The target was a RelE/StbE-family mRNA interferase toxin from a type II toxin-antitoxin system of Pseudomonadota: MQEIRYTSRFKLSAGTIWSFAKKIDKLLMDAVSLLAVDEALPRSYFDHELTGEWKDFRDCHLRPDLILIYRKPDDNRLELVRLGSHSEIGF

The starting binder was a nanobody, numbered here sequentially along its chain: QVQLQESGGGLVQAGGSLRLSCAASGRTSSIQITGWFRKAPGKEREFVAAIVYLLDRIYYADSVKGRFAFSRDNAKNTVYLQMNSLKPEDTAVYYCVATPVVTSELEDPTKYNYWGQGTQVTVSS

The two are predicted to dock like this:
Amino acid sequence: MQEIRYTSRFKLSAGTIWSFAKKIDKLLMDAVSLLAVDEALPRSYFDHELTGEWKDFRDCHLRPDLILIYRKPDDNRLELVRLGSHSEIGF
Amino acid sequence: QVQLQESGGGLVQAGGSLRLSCAASGRTSSIQITGWFRKAPGKEREFVAAIVYLLDRIYYADSVKGRFAFSRDNAKNTVYLQMNSLKPEDTAVYYCVATPVVTSELEDPTKYNYWGQGTQVTVSS
Repeated sequence: MQEIRYTSRFKLSAGTIWSFAKKIDKLLMDAVSLLAVDEALPRSYFDHELTGEWKDFRDCHLRPDLILIYRKPDDNRLELVRLGSHSEIGF
Repeated sequence: QVQLQESGGGLVQAGGSLRLSCAASGRTSSIQITGWFRKAPGKEREFVAAIVYLLDRIYYADSVKGRFAFSRDNAKNTVYLQMNSLKPEDTAVYYCVATPVVTSELEDPTKYNYWGQGTQVTVSS
């Protein structure tokens, strides 16, 4: 089971979203629970590797326009980096 | 690898208040959820409250919402449960619980890896 870390940007984004959309709690917790043990995410999440300046980061969709950016620096760590819409993240 | 130590239980009259504390030691940086369960005689263990660190959000059982307040002191690795307007049906052994696992199933006692020894709360009428 991997150690979970959070960036400042993730915590800021999560705090904003949670103020208005409490039903997203379950979506995020379920996704993180799978990622932390290297279980496959449902195909609908479109989990994929990012490129360019985001090399070594991954993107999955909790909803069509709610994106979790994460990475695994090594086999023992899961880092939650960003949470937000495509426009909020700047995609 | 995590030890939990509760304190603050006791005997109190209905309408009174108690404050429970839970100090955590060991590898506490791995903990993702900390909370409270209670067990009354003849009943299953019942979820009371928890904080999910992923979300910085506190969840309460409907039976205690508005009467109990959960708080956290990060500097002391301690969480608290302020119990106000206590009723005889709040009588139970209260357990501090924790897990390094992120889960949405907060009310399921099998999801918690670490349990304190419990502290008795008795509310007399």

The site combined a helical face of the target with neighbouring strands and loops. It offered nonpolar surface at Met1, Ile4, Tyr6, Phe10, Leu28, Met29 and Val32, and charges at Lys11, Asp25 and Asp30. The nanobody engaged it mainly through CDR2 (positions 52–59) and CDR3 (100–104), with Gln32 from CDR1.

All structures and binding effects were evaluated by computer, and none was measured. Each candidate added swaps to the baseline, the best design up to that point.

## Candidate 1

Tyr53Trp enlarged a CDR2 residue whose backbone hydrogen-bonded to target Lys11. Ser104Lys replaced a CDR3 serine that lay against target Met29 and hydrogen-bonded to Asp30. Predicted affinity decreased sharply, and the model could not place the binder reliably. Lysine might have complemented Asp30, but its length and the nearby target Lys26 may have counted against it, as may the bulkier tryptophan.

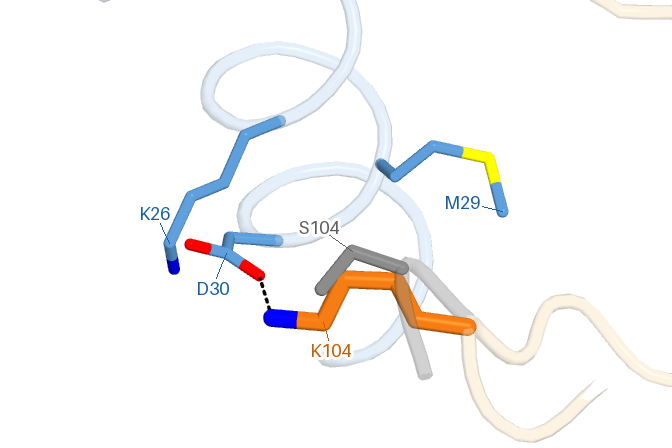
Ser104Lys beside Lys26, Met29 and Asp30, with the old side chain gray, the new one orange and target residues blue. Throughout, dashed lines are the polar contacts of just the one model drawn; the text goes by what most predictions agree on, which may be fewer bonds.

## Candidate 2

Tyr59Trp removed a hydroxyl that hydrogen-bonded to target Asp25, while Thr103Met lengthened a residue that only grazed target Met29. The pair was predicted to be highly detrimental to binding, and no dependable complex emerged. Tryptophan can donate a hydrogen bond, but from a different position, so it may have missed Asp25.

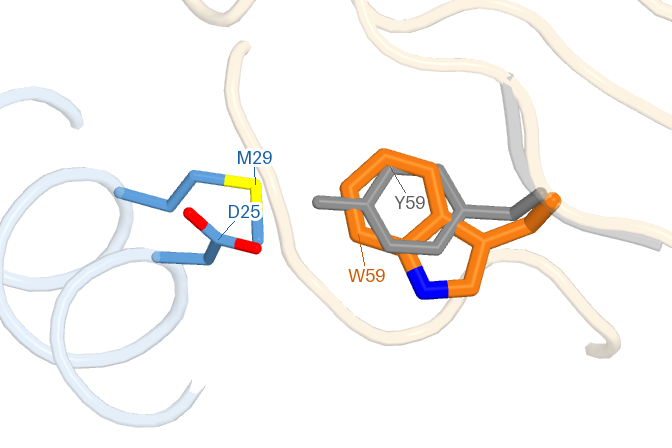
Tyr59Trp with target Asp25 and Met29.

## Candidate 3

Tyr53Trp, at the backbone contact with target Lys11, was paired with Leu55Pro, whose leucine rested on target Trp18, Asp25 and Met29. Together they severely impaired modelled binding and left the placement uncertain. Proline restricts the backbone and may have distorted CDR2, although the tryptophan was also a suspect.

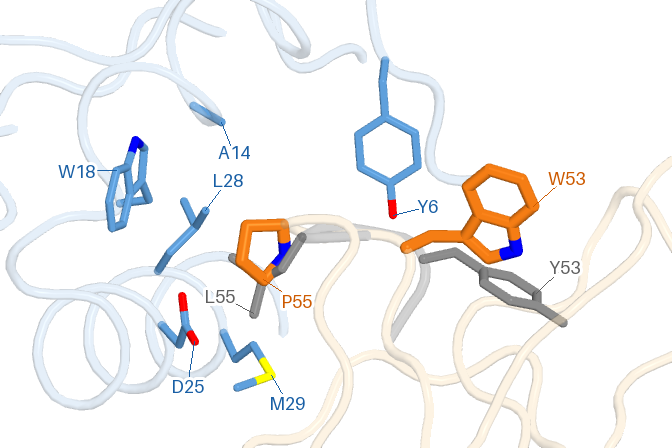
Leu55Pro and Tyr53Trp near target Tyr6, Trp18, Asp25 and Met29.

## Candidate 4

Leu55Thr put a smaller, polar residue at the contact with target Trp18, Asp25 and Met29. Val101Arg replaced a CDR3 valine touching target Met1. The predicted complex was tighter, and this became the baseline.

Thr55 kept only Asp25, and Arg101 still met Met1. Binder Gln32 settled against target Tyr6, while binder Arg57 left Trp18, hydrogen-bonded to the Ser19 backbone and escaped the like charge of target Lys22. Relief of that repulsion may have helped, but neither swap was tested alone.

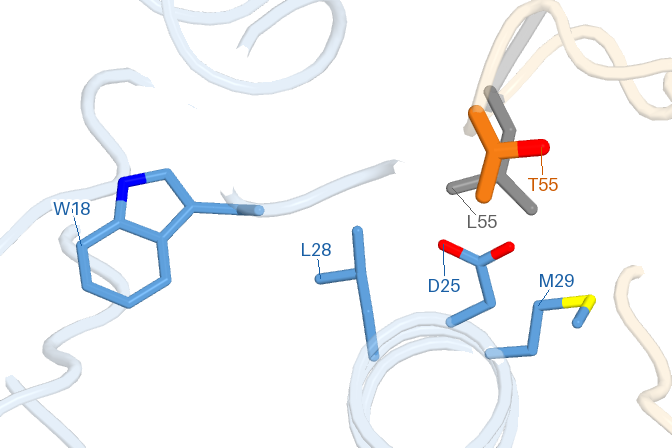
Leu55Thr among target Trp18, Asp25, Leu28 and Met29.

## Candidate 5

Val102His changed the valine nestled among target Ile4, Met29 and Val32, and Ser104Tyr changed the serine bonded to target Asp30. The variant was expected to fall far short of the baseline, and its binding geometry was unresolved. A polar ring probably suited the valine's greasy patch poorly, and tyrosine may have been too long for serine's hydrogen bond.

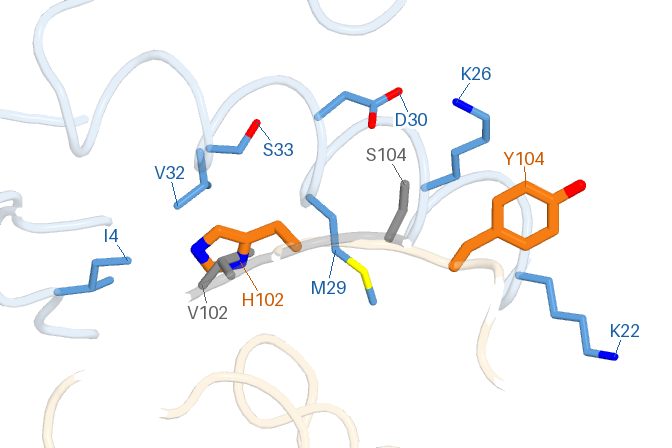
Val102His and Ser104Tyr facing target Ile4, Met29, Asp30 and Val32.

## Candidate 6

Arg57Val removed a salt bridge to target Asp25 and a hydrogen bond to the Ser19 backbone. Ser104Phe removed the hydroxyl serving target Asp30. Predicted affinity dropped steeply, with no trustworthy arrangement of the two proteins. Neither hydrocarbon side chain could replace those polar bonds, which plausibly weakened both loops' hold at once.

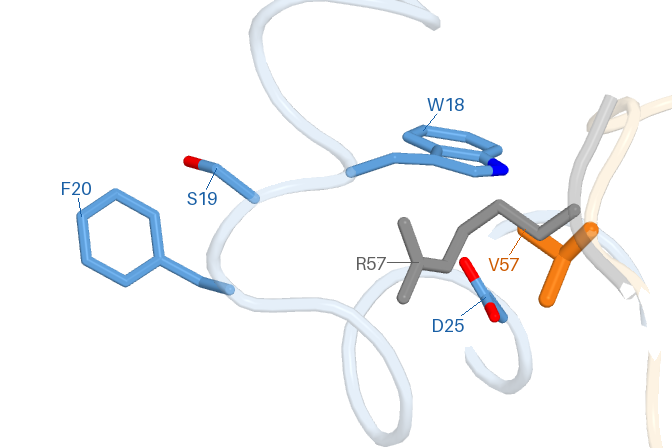
Arg57Val with target Trp18, Ser19, Phe20 and Asp25.

## Candidate 7

Arg57Val, again replacing the partner of target Asp25 and Ser19, came with Arg101Gly at the Met1 contact. The combination was predicted to be detrimental to binding.

Val57 touched target Trp18, and Gly101 hardly reached Met1. Binder Gln32 traded contact with Tyr6 for a hydrogen bond to the target Ile4 backbone, and binder Ser104 gained one to Lys26. The missing salt bridge was a likely cost. Since Val57 allowed a defined complex here, Phe104 probably contributed to the previous, larger loss.

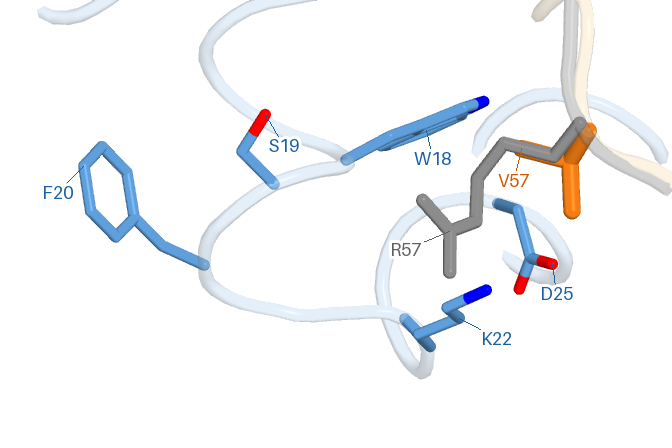
Arg57Val near target Trp18, Ser19, Lys22 and Asp25.

## Candidate 8

Asp56Phe replaced the acid salt-bridged to target Lys11, and Tyr59Arg replaced the hydrogen-bond donor to target Asp25. The swaps greatly impaired predicted binding, and the model found no convincing fit. Phenylalanine could not balance the lysine's charge, and Arg59 may have competed with binder Arg57 for Asp25.

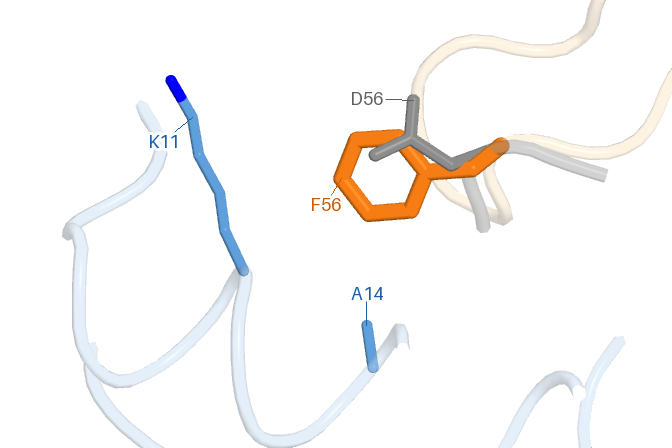
Asp56Phe beside target Lys11 and Ala14.

## Candidate 9

Leu54Ile reshaped the residue seated among target Tyr6, Phe10, Leu28, Met29 and Val32. Thr55Val, against Asp25, and Arg101Phe, against Met1, accompanied it. The modelled complex was weaker.

Ile54 exchanged Met29 for Leu80, while Val55 and Phe101 kept their partners. Binder Ser104 gained a hydrogen bond to Lys26, but Asp56 lost its Lys11 salt bridge, Arg57 its Ser19 hydrogen bond and Pro100 its Met1 contact. Branching closer to the backbone at 54 may have shifted CDR2 enough to disturb its polar contacts.

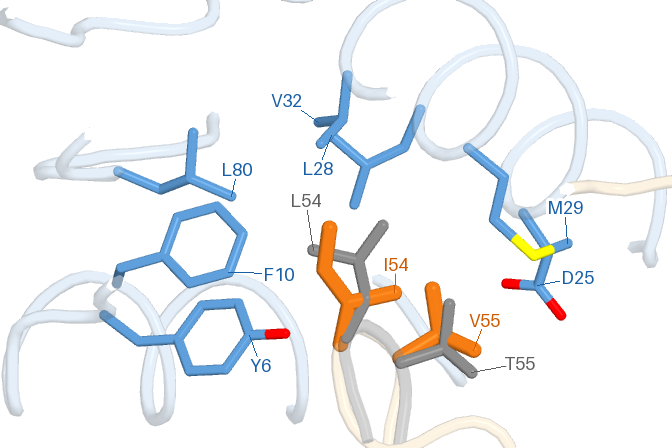
Leu54Ile and Thr55Val with target Tyr6, Phe10, Asp25, Met29 and Leu80.

## Candidate 10

Pro100Ala and Arg101Leu changed adjacent CDR3 residues that both leaned on target Met1. The variant was expected to fall short of the baseline. Ala100 retained the contact, Leu101 only skimmed it, and binder Val102 moved from target Ile4 toward Ser33. The loop may have slipped away from the target's N-terminal segment.

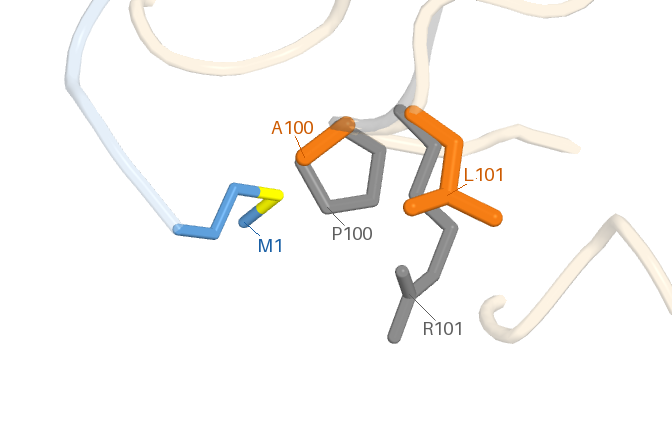
Pro100Ala and Arg101Leu around target Met1.

## Candidate 11

Tyr59Val, Arg101Lys and Ser104Arg altered the contacts with target Asp25, Met1 and Asp30, respectively. Computed affinity decreased heavily, and the binder's position became unreliable. Lysine preserved the charge at 101, so the likelier causes were the lost tyrosine hydroxyl and the long arginine in serine's place.

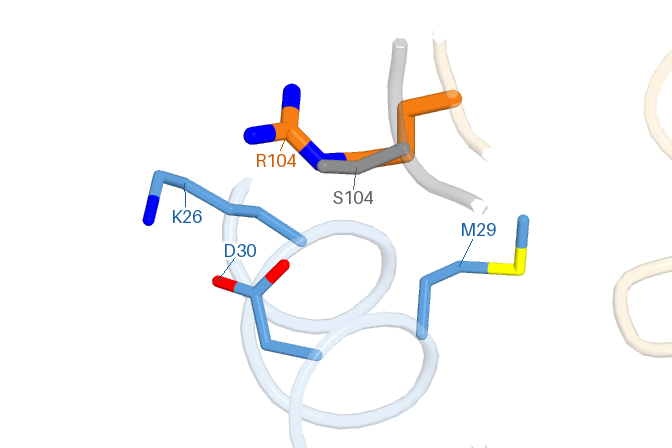
Ser104Arg near target Lys26, Met29 and Asp30.

## Candidate 12

Pro100Phe put an aromatic ring at the target Met1 contact, and Ser104Val made the partner of target Asp30 nonpolar. These swaps were predicted to be strongly detrimental.

Phe100 scarcely met Met1. Val104 lay against target Lys26 and Met29 without the Asp30 hydrogen bond, and binder Arg57 lost its bond to Ser19. Valine is only modestly larger than serine, which suggested that the hydroxyl mattered as well as size, though Phe100 could have shared the blame.

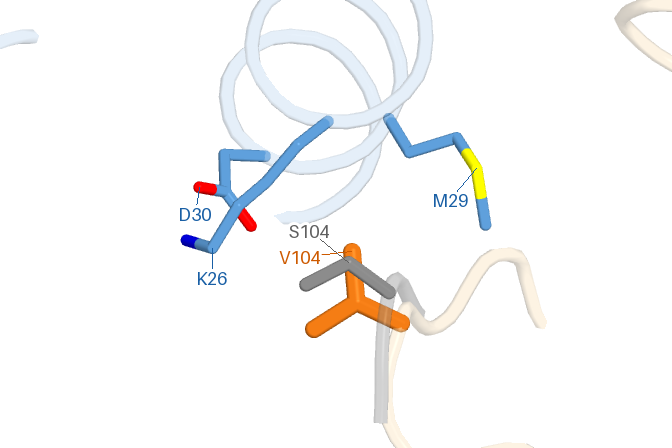
Ser104Val with target Lys26, Met29 and Asp30.

## Candidate 13

Val52Tyr enlarged a CDR2 residue touching target Met29, and Pro100Tyr enlarged the one touching Met1. They greatly improved predicted binding, and both entered the baseline.

Tyr52 spanned target Asp25 and Met29, while Tyr100 stayed on Met1. Binder Leu54 gained Leu80 and lost Phe10, Thr55 reached Ala14, and Arg57 hydrogen-bonded to the Ala14 backbone. Binder Gln32 let go of Tyr6. The broad ring at 52 may have filled space against the helix and reseated CDR2, but its contribution could not be separated from that of Tyr100.

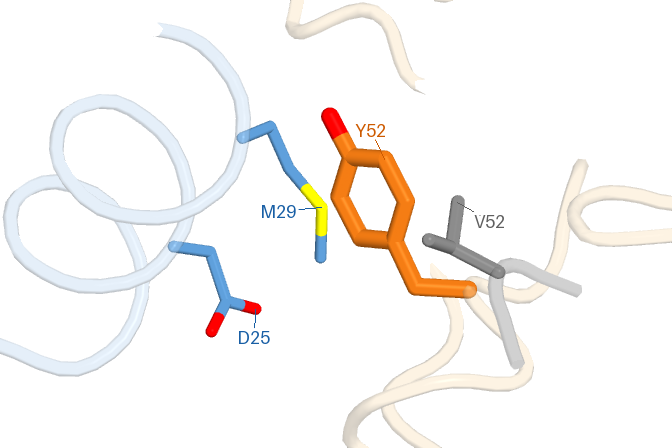
Val52Tyr against target Asp25 and Met29.

## Candidate 14

Tyr53His changed the residue backbone-bonded to target Lys11, and Arg101His one that now only brushed Met1. Arg57Glu reversed the charge of the residue engaging target Ala14, Ala21 and Asp25. The predicted complex was far weaker and poorly defined. Glutamate facing Asp25 would turn attraction into repulsion, the simplest explanation.

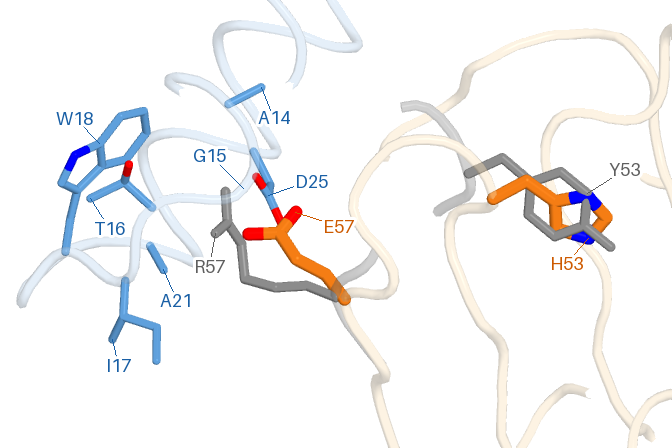
Arg57Glu and Tyr53His laid onto the earlier design's pose, near target Ala14, Ala21 and Asp25.

## Candidate 15

Arg57Tyr replaced the arginine bridging to target Asp25. Ser104Gln lengthened the serine that now touched target Lys26 and still bonded to Asp30. The variant was expected to trail the baseline by a wide margin, and could not be docked with confidence. Both replacements could hydrogen-bond, so polarity alone seemed insufficient: tyrosine lacked the charge, and glutamine may have overreached.

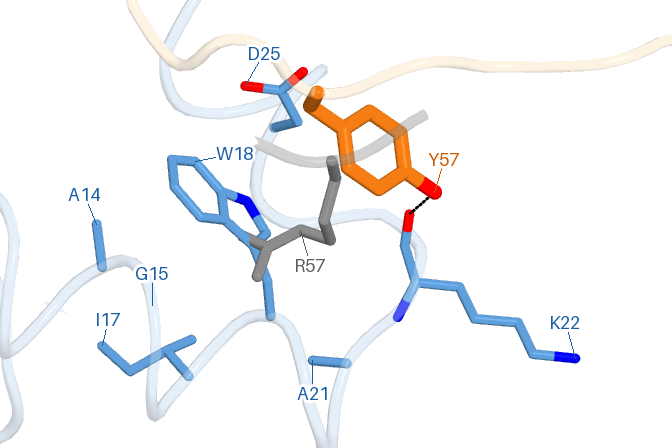
Arg57Tyr among target Ala14, Ile17, Ala21 and Asp25.

## Candidate 16

Asp56Glu extended the acid paired with target Lys11, and Val102Ile extended the residue against target Ile4, Met29, Val32 and Ser33. Predicted affinity decreased.

Glu56 kept the salt bridge and also lay along the lysine, Ile102 kept all its neighbours, and binder Leu54 added target Phe10 and Leu28. The contacts did not explain the loss.

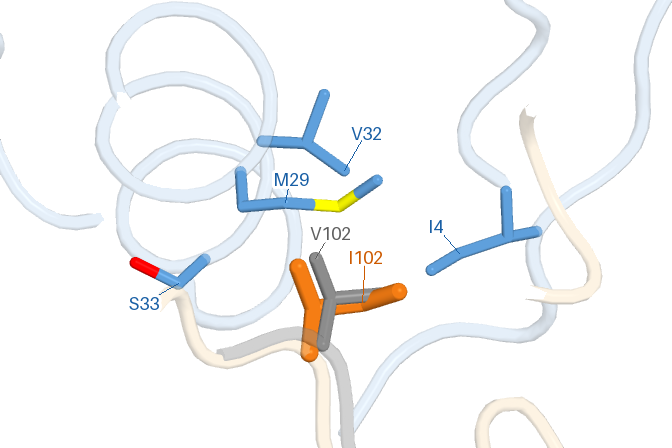
Val102Ile with target Ile4, Met29, Val32 and Ser33.

## Candidate 17

Tyr53Asp put an acid at the backbone contact with target Lys11. Thr34Leu in CDR1 and Asn113Gln in CDR3 changed residues with no lasting target contact. The set was predicted to be beneficial, and all three swaps were kept.

Asp53 retained the backbone bond and added a hydrogen bond to target Tyr6, while Leu34 and Gln113 stayed off the interface. Binder Leu54 regained Phe10, although Thr55 lost Asp25, Val102 lost Ser33, and framework Lys76 came near the like-charged target Lys11. A short acid plausibly suited the Tyr6 hydroxyl and the nearby lysine, but indirect effects of the other swaps remained possible.

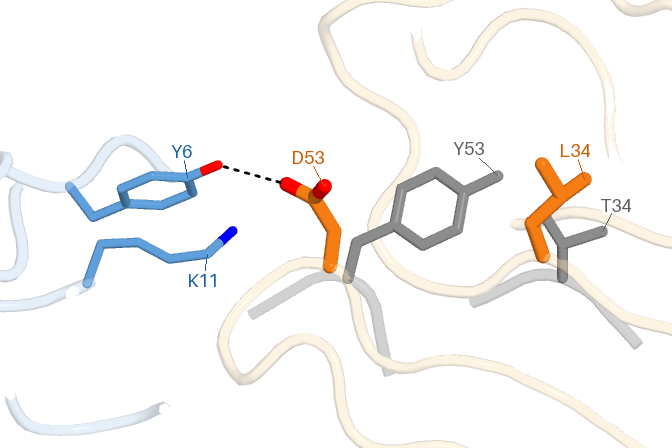
Tyr53Asp and Thr34Leu, with target Tyr6 and Lys11.

## The final design

Candidate 17 was the best overall, predicted to bind far better than the start and with a confidently modelled interface. It carried Thr34Leu, Val52Tyr, Tyr53Asp, Leu55Thr, Pro100Tyr, Val101Arg and Asn113Gln.

Its sequence: QVQLQESGGGLVQAGGSLRLSCAASGRTSSIQILGWFRKAPGKEREFVAAIYDLTDRIYYADSVKGRFAFSRDNAKNTVYLQMNSLKPEDTAVYYCVATYRVTSELEDPTKYQYWGQGTQVTVSS

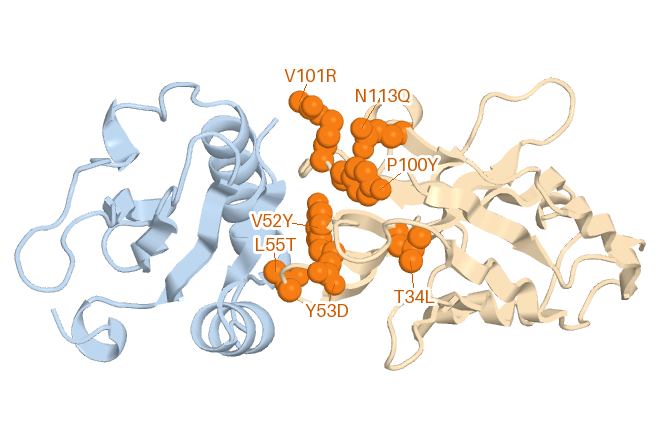
The final complex, with the target pale blue, the binder pale orange and side chains differing from the start as orange spheres.

## What the target wants

The predictions favored a nonpolar centre ringed by well-placed polar groups, though swaps always came in combination, so each preference is an inference. At the centre, binder Leu54 covered target Tyr6, Phe10, Met29 and Leu80, Val102 covered Ile4, Met29 and Val32, and Tyr52 lay on Met29. Even the variants with isoleucine at 54 or 102 fared worse.

Around it, the models favored short acids at binder 53 and 56 for target Tyr6 and Lys11, arginine at 57 and tyrosine at 59 for Asp25, and serine at 104 for Asp30. Small, polar Thr55 sat against Ala14, and Arg101 against Met1. Tyr100 showed no steady contact in the final model, leaving its role uncertain.

The predictions argued against removing or reversing the charges at 56 and 57, dropping the hydroxyl at 59, and placing tryptophan at 53, proline at 55 or a polar ring at 102. Above all, they favored leaving Ser104 alone: every candidate that replaced it suffered a large predicted loss of binding.